User: What surface of ZnuC, the ATP-binding protein of a bacterial zinc importer, does this 65-residue minibinder cover?

Target: MSVKKHENAGSGCSGACCLKVADLSVSLGEQTILEHVSFHLHCGEITALIGPNGAGKSTLFRTILGQLPHAGTIDFQQAGGRRTRPLIGYVPQSPSFDRGDPVSVLDLFVSAIDAWPVFLPAPKKVRARVAACLERVHAESLIDKRIGSLSGGELQRVLLAMALEPVPHILILDEPLSGVDIEGEKQLLDMLDEVRRSYDLSILLSTHDFATLEEYADKVILLQSGVLKAGTPAEVLSSPEFQEVFHLSLGRGRG

Starting binder: SEERRRARQREIRAAISEMWRLVFAGEAERVSFEEITELLRSPDVDLELRQRGTNLFISVLVARR

Modelled complex:
């Protein structure tokens, strides 16, 4: 676990990087989607990726996940020593409402982990393992609940628990706050803060909810094919680039 | 035997990659949880492939809604 904080890093990375993206370009067919994207993710930090629809956020996630060819480099780094090959957890955007399926949280986990038939009782050993996974996100009480009965925030915590097994070096979340009420949002963000500290993992999340960024994010990257601005939430959200992209001249005046 | 294991790993990676293509193409209903789980049971799956398969499982679950 890195003890040294990255405070007072000037214009660049001063310490432990979990991920370095340099001059990344991605085309789908003849259409260029990402062009010369460069940024760093630091271990233990939460980085928010923002940008309008069509800015290339999804393409960037897919490329980091190793699903798309690219020019430029994606290099997984460590500080103070060697880090083995990276594991990347991924939580895709999910709906806020899960339609009435009799499948329980336990059944879902058993299907993903051990391939036990979901309609048979799980052995005590398998159940205990699932409970331990859920404990990581304070969701062990949900183990027997039906997926359809979960709130949006509860569902997101369950999906997070699945993405943390095995524990990754980098966790990517696509619009994790979408469809989650205010109380669920706070719970999820508190959980992400706890998880990144407990496992010293780097979190990269996308969001259109700018109100929480100053409280929870260490860094913000404004994307529109390239990186238009990167820095602290205050630096990015007050920038001319942010105001122009989102047409938010009045919103920035509230500071 | 090591060459066979690596060849099998490449086959599994290709199968997982094709299932991802179906998810991104909006055809997640064509990817079954049983198929993902069966691939992950192979003794040739290393930790990285297991994580790719778990991420895929989550993505199929979400996309089918």
């Amino acid at each position: 676990m890195s003890v040294k904080k990255h405070e007072n890093a000037g214009s660049g990375c001063s310490g432990a990087c979990c991920l370095k993206v340099a001059d990344l370009s991605v085309s789908l067919g003849e259409q260029t989607i990402l062009e010369h994207v460069s940024f760093h993710l630091h271990c233990g930090e939460i980085t928010a990726l923002i940008g309008p629809n069509g800015a290339g956020k999804s393409t960037l996630f897919r490329t980091i996940l190793g699903q798309l060819p690219h020019a430029g480099t994606i290099d997984f780094q460590q500080a103070g020593g060697r880090r083995t090959r990276p594991l990347i957890g991924y939580v895709p955007q999910s709906p806020s409402f899960d339609r009435g399926d009799p499948v329980s949280v336990l059944d879902l986990f058993v299907s993903a982990i051990d391939a036990w038939p979901v309609f048979l009782p799980a052995p005590k050993k398998v159940r205990a393992r699932v409970a331990a996974c859920l404990e990581r996100v304070h969701a062990e009480s949900l183990i027997d609940k039906r997926i359809g009965s979960l709130s949006g925030g509860e569902l997101q915590r369950v999906l997070l628990a699945m993405a943390l097994e095995p524990v990754p070096h980098i966790l990517i979340l696509d619009e994790p706050l979408s469809g989650v009420d205010i109380e669920g949002e706070k719970q999820l963000l508190d959980m992400l803060d706890e998880v990144r500290r407990s496992y010293d993992l780097s979190i990269l999340l996308s969001t259109h909810d700018f109100a929480t960024l100053e409280e929870y994010a260490d860094k913000v990257i404004l994307l529109q094919s390239g990186v238009l601005k990167a820095g602290t939430p205050a630096e990015v959200l007050s920038s001319p680039e942010f105001q122009e992209v989102f047409h938010l001249s009045l919103g920035r005046g509230r500071g | 035997s090591e060459e066979r294991r690596r060849a099998r790993q490449r086959e599994i990676r290709a199968a997982i990659s094709e299932m991802w293509r179906l998810v991104f193409a909006g055809e997640a209903e064509r990817v079954s949880f049983e198929e993902i789980t069966e691939l992950l049971r192979s003794p040739d799956v290393d930790l990285e492939l297991r994580q790719r398969g778990t991420n895929l499982f989550i993505s199929v679950l979400v996309a089918r809604r």

Model: It covers a strand, I88 to Y90, and nearby loops and helices, using mainly its third helix. All structures and binding changes here are computed, not measured.

User: Binder S59, in helix 3, grazes target Y90 and P92. Is S59F predicted to bind more strongly or more weakly?

Model: Much more weakly, with no reliable bound arrangement. There may be no room for a phenyl ring.

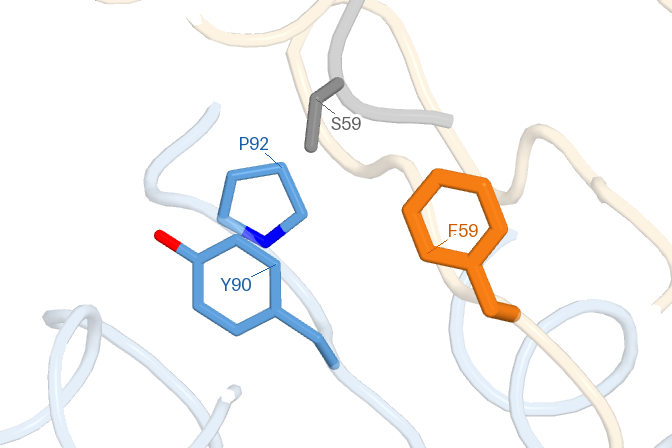
S59F beside target Y90 and P92, with the old side chain gray, the new one orange and target residues blue. Dashes in these pictures mark polar contacts in a single prediction; some don't hold up in repeat predictions, and the text doesn't count them.

User: Binder E48, in helix 3, lightly contacts target L87. Does E48V leave predicted binding intact?

Model: No, it impairs it severely, and the binder's placement becomes uncertain. That light contact explains little, though valine's poor fit to helices may contribute.

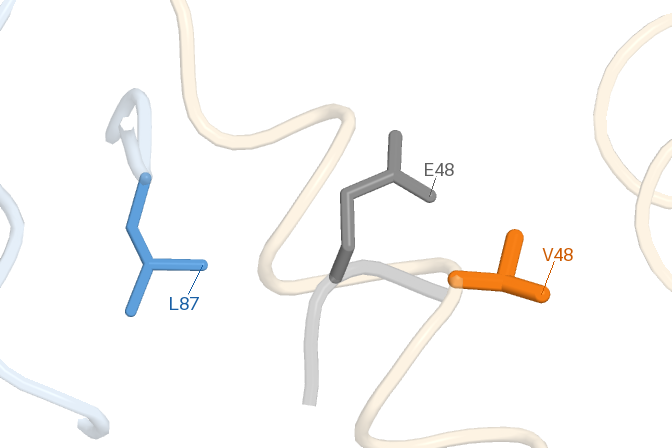
E48V beside target L87.

User: Binder R21, in helix 1, has no consistent target contact. Is modelled binding tighter or looser after R21N?

Model: Tighter, making this design the current lead, on which further replacements build. Asparagine has no steady partner either, so contacts don't explain the gain.

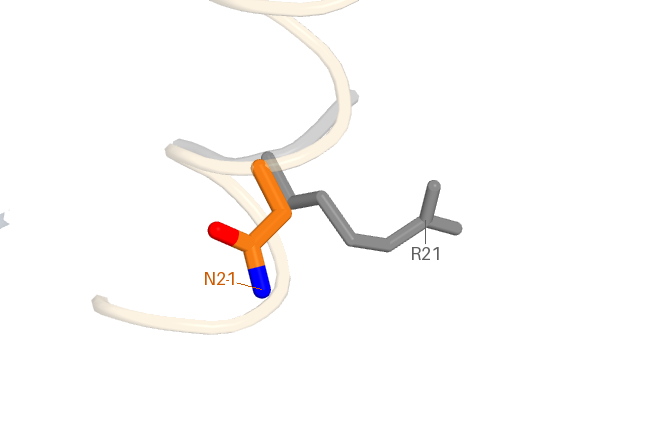
R21N, with no target residue close enough to draw.

User: Binder N55, in helix 3, hydrogen-bonds to the backbone of target I88 and Y90 and rests against G89 and Y90. Is N55Q expected to make the binder stickier?

Model: No, far less sticky than the current lead, with no dependable pose. Glutamine's extra carbon probably pushes the amide out of register with the strand.

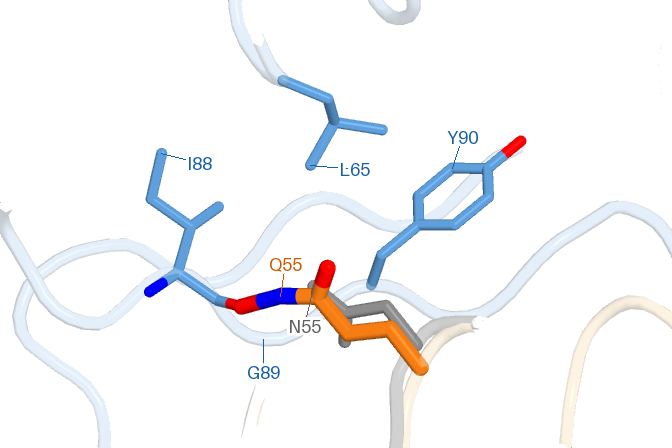
N55Q among target L65, I88, G89 and Y90.

User: Binder V62, in helix 3, sits against target loop residues P92, S94 and P95. After V62L, is the binder predicted to attach better?

Model: No, less well. Leucine keeps those contacts and reaches target L159, but its bulk may strain the fit against the loop.

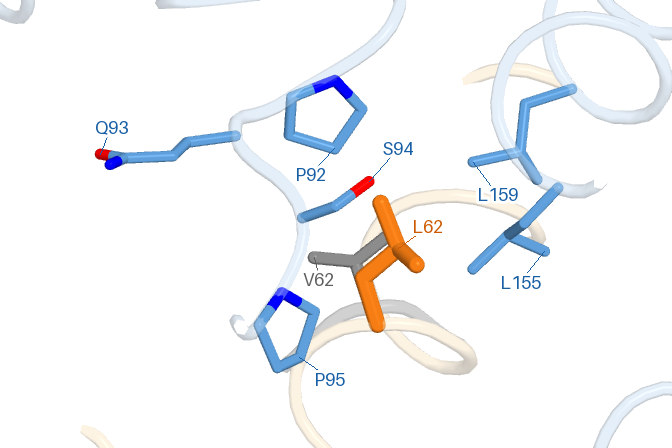
V62L near target P92, S94, P95 and L159.

User: Binder Q51, in helix 3, lies against target I88 and G89. Does Q51K give better computed affinity than the current lead has?

Model: No, far poorer, and no trustworthy pose emerges. Lysine may bury an unpaired charge where a neutral amide fits.

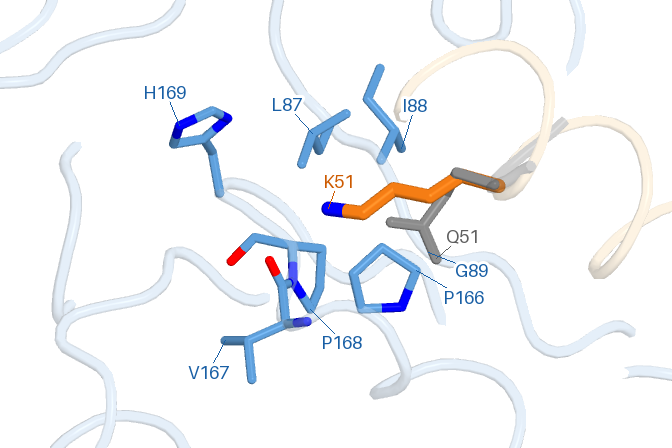
Q51K near target L87, I88, G89 and P166.

User: Binder F24, in helix 1, leans on target R62. Would you expect a stronger or weaker binder from F24Q?

Model: Neither; predicted binding is comparable, so the current lead stays. Glutamine also meets target R62, suggesting the ring is dispensable. Binder R52 gains a hydrogen bond to target L65's backbone, while binder R41 leaves target A115.

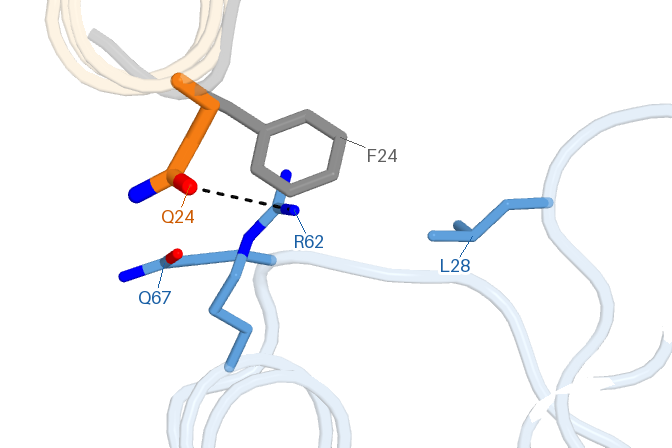
F24Q near target L28, R62 and Q67.

User: Binder R65, at the chain's end, touches target F97. Does predicted binding survive R65S?

Model: Yes, and it improves, so the current lead becomes R21N/R65S. Serine still touches target F97, and binder R52 gains the hydrogen bond to target L65's backbone. A long, charged side chain seems unnecessary at this tip.

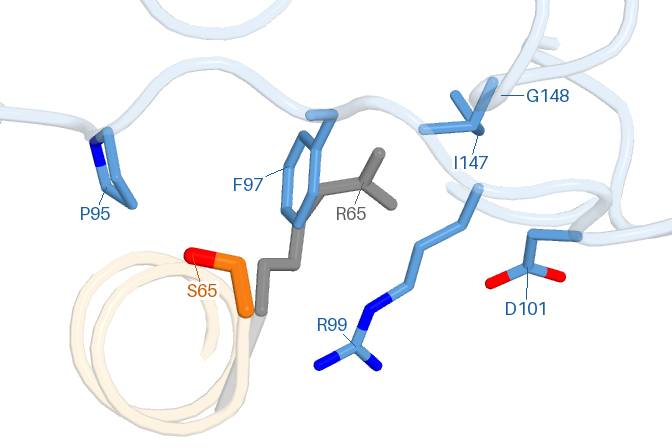
R65S near target P95, F97 and R99.

User: Binder S42, in a loop, has no regular target partner. Tighter or looser in the model after S42D?

Model: Neither, really, and it isn't kept. Aspartate also finds no partner, which may explain the tolerance, although binder T37 loses its hydrogen bond to target S111's backbone.

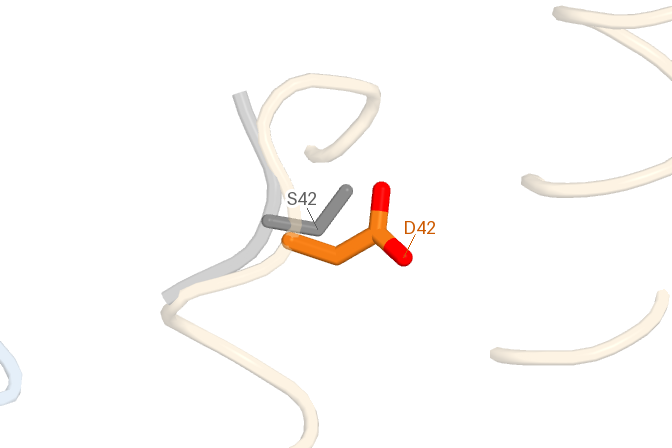
S42D, with no target residue near enough to show.

User: Back at binder S59, which brushes target Y90 and P92, does S59A make the modelled binder stickier?

Model: No, much less sticky, with its placement unresolved. Since both smaller and larger replacements fare badly, serine's hydroxyl may matter, though the contacts don't show how.

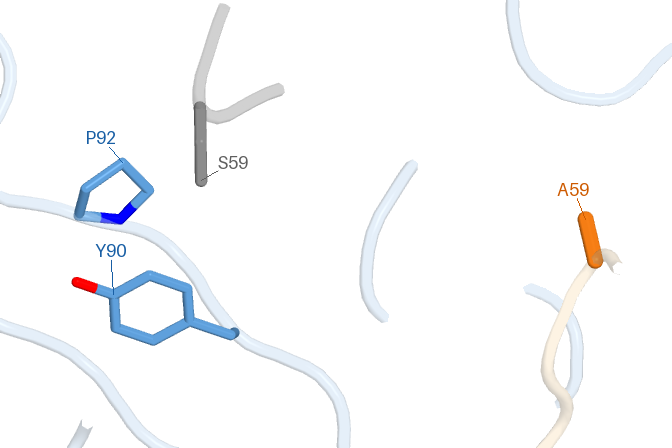
S59A beside target Y90 and P92.

User: In the current lead, binder F24 contacts target R62 and Q67. Is attachment predicted to improve with F24Y?

Model: No, it is about as before, so phenylalanine stays. Tyrosine keeps both contacts and hydrogen-bonds to target Q67. Binder E48 trades target L87 for a salt bridge with target R85, and binder L61 loses target F97, so the changes may cancel.

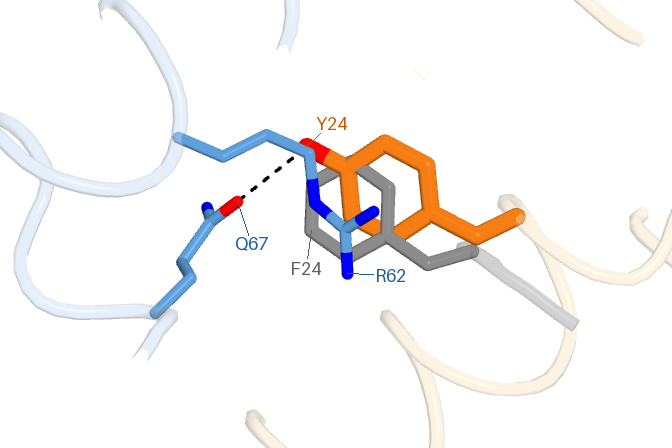
F24Y beside target R62 and Q67.

User: Binder Q51 now touches target L87 and I88 and hydrogen-bonds to the backbone of I88, A163 and P166. Does Q51I beat the current lead's predicted affinity?

Model: No, it is poorer. Isoleucine settles against target L87, P166 and P168, but its side chain cannot hydrogen-bond, which probably costs more than the packing returns.

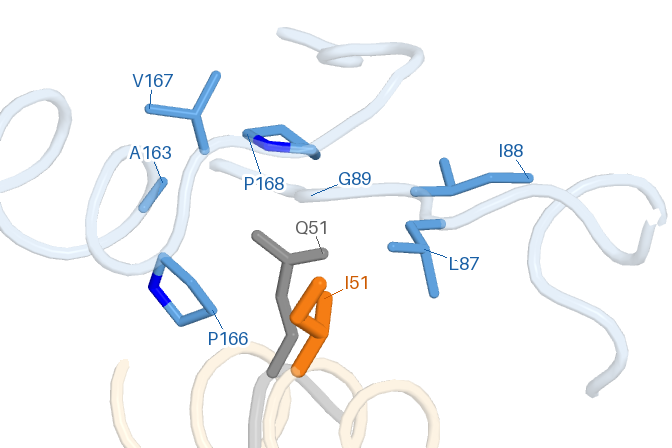
Q51I near target L87, I88, A163, P166 and P168.

User: Binder W20, in helix 1, presses against target Q67 and Y90. Is the prediction for W20M stronger or weaker binding?

Model: Stronger, and W20M joins the current lead. Methionine keeps only target Q67, which gains hydrogen bonds from binder S17 and N21. Binder T37, R50 and Q51 lose bonds to the target backbone at S111, I113 and P166, respectively. The slimmer side chain may let helix 1 settle around target Q67.

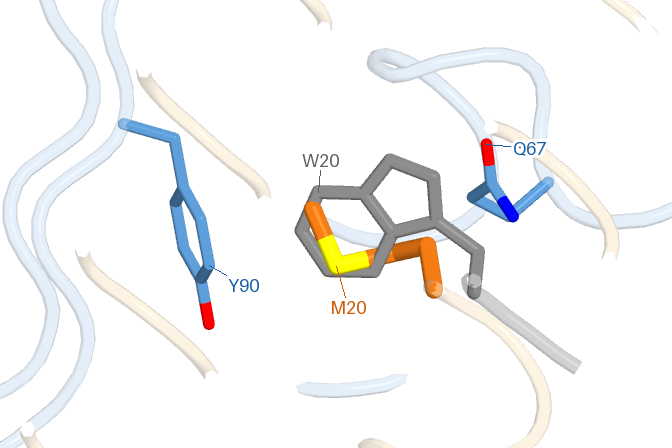
W20M beside target Q67 and Y90.

User: Binder R52, in helix 3, hydrogen-bonds to target L65's backbone and lies near the similarly charged target R85. Does R52S leave computed binding intact?

Model: No, it greatly impairs it, leaving no convincing pose. Serine is probably too short for that bond, a loss that would outweigh any relief from repulsion.

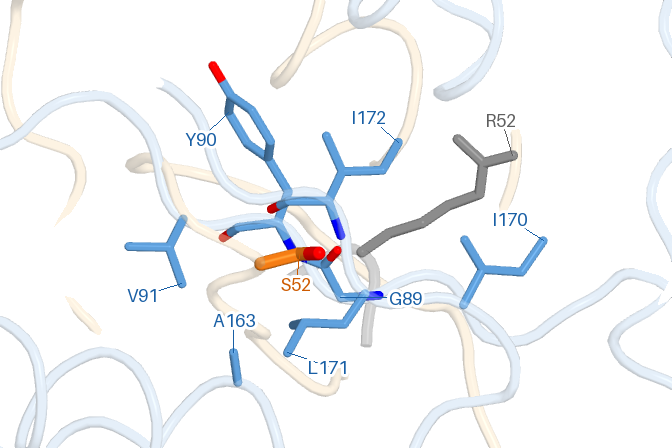
R52S with target G89, Y90, V91 and A163.

User: Binder N21 now hydrogen-bonds to target Q67. Is binding predicted to tighten or loosen after N21D?

Model: Neither, really, so asparagine remains. Aspartate keeps the bond, plausibly because both side chains offer an accepting oxygen.

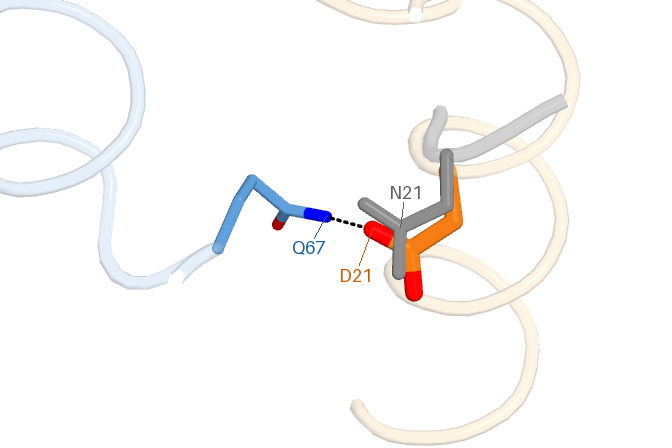
N21D beside target Q67.

User: Binder R41, in helix 2, rests on target A115. Is R41S expected to be stickier?

Model: No, about equally sticky, and it isn't carried forward. Serine only skims target A115, suggesting that contact contributes little. Binder R52 also no longer sits close to target R85.

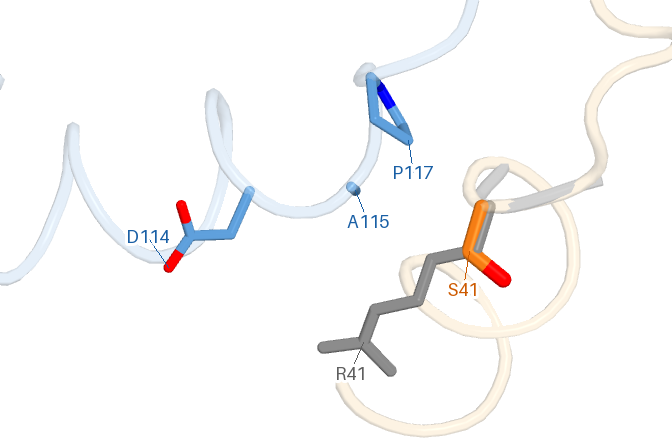
R41S near target D114, A115 and P117.

User: Which design ranks highest overall?

Model: W20M/R21N/R65S, which is predicted to bind far better than the start and has a confidently modelled interface.

Its sequence: SEERRRARQREIRAAISEMMNLVFAGEAERVSFEEITELLRSPDVDLELRQRGTNLFISVLVARS

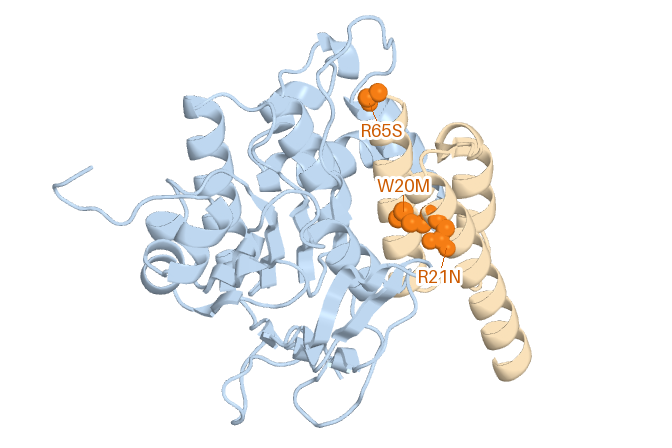
The whole final complex, with the target pale blue, the binder pale orange and the W20M/R21N/R65S side chains as orange spheres.

User: What does this target want from a binder?

Model: The predictions favor a third helix whose polar side chains reach the target's backbone: neutral amides at binder Q51 and N55, along the strand, and a long hydrogen-bond donor at R52. They also favor keeping binder E48 and S59 despite their modest contacts, and valine over leucine at 62. Binder F57, I58 and L61 cover a hydrophobic patch around target L108 and M162, though no replacement tests them.

Elsewhere on the binder, the predictions favor methionine over tryptophan at 20, asparagine or aspartate at 21 facing target Q67, and serine over arginine at 65. Positions 24, 41 and 42 tolerate the replacements tried. They argue against lengthening the amide at 55, putting lysine or isoleucine at 51, shortening 52 to serine, or assuming that a lightly contacting residue is free to change.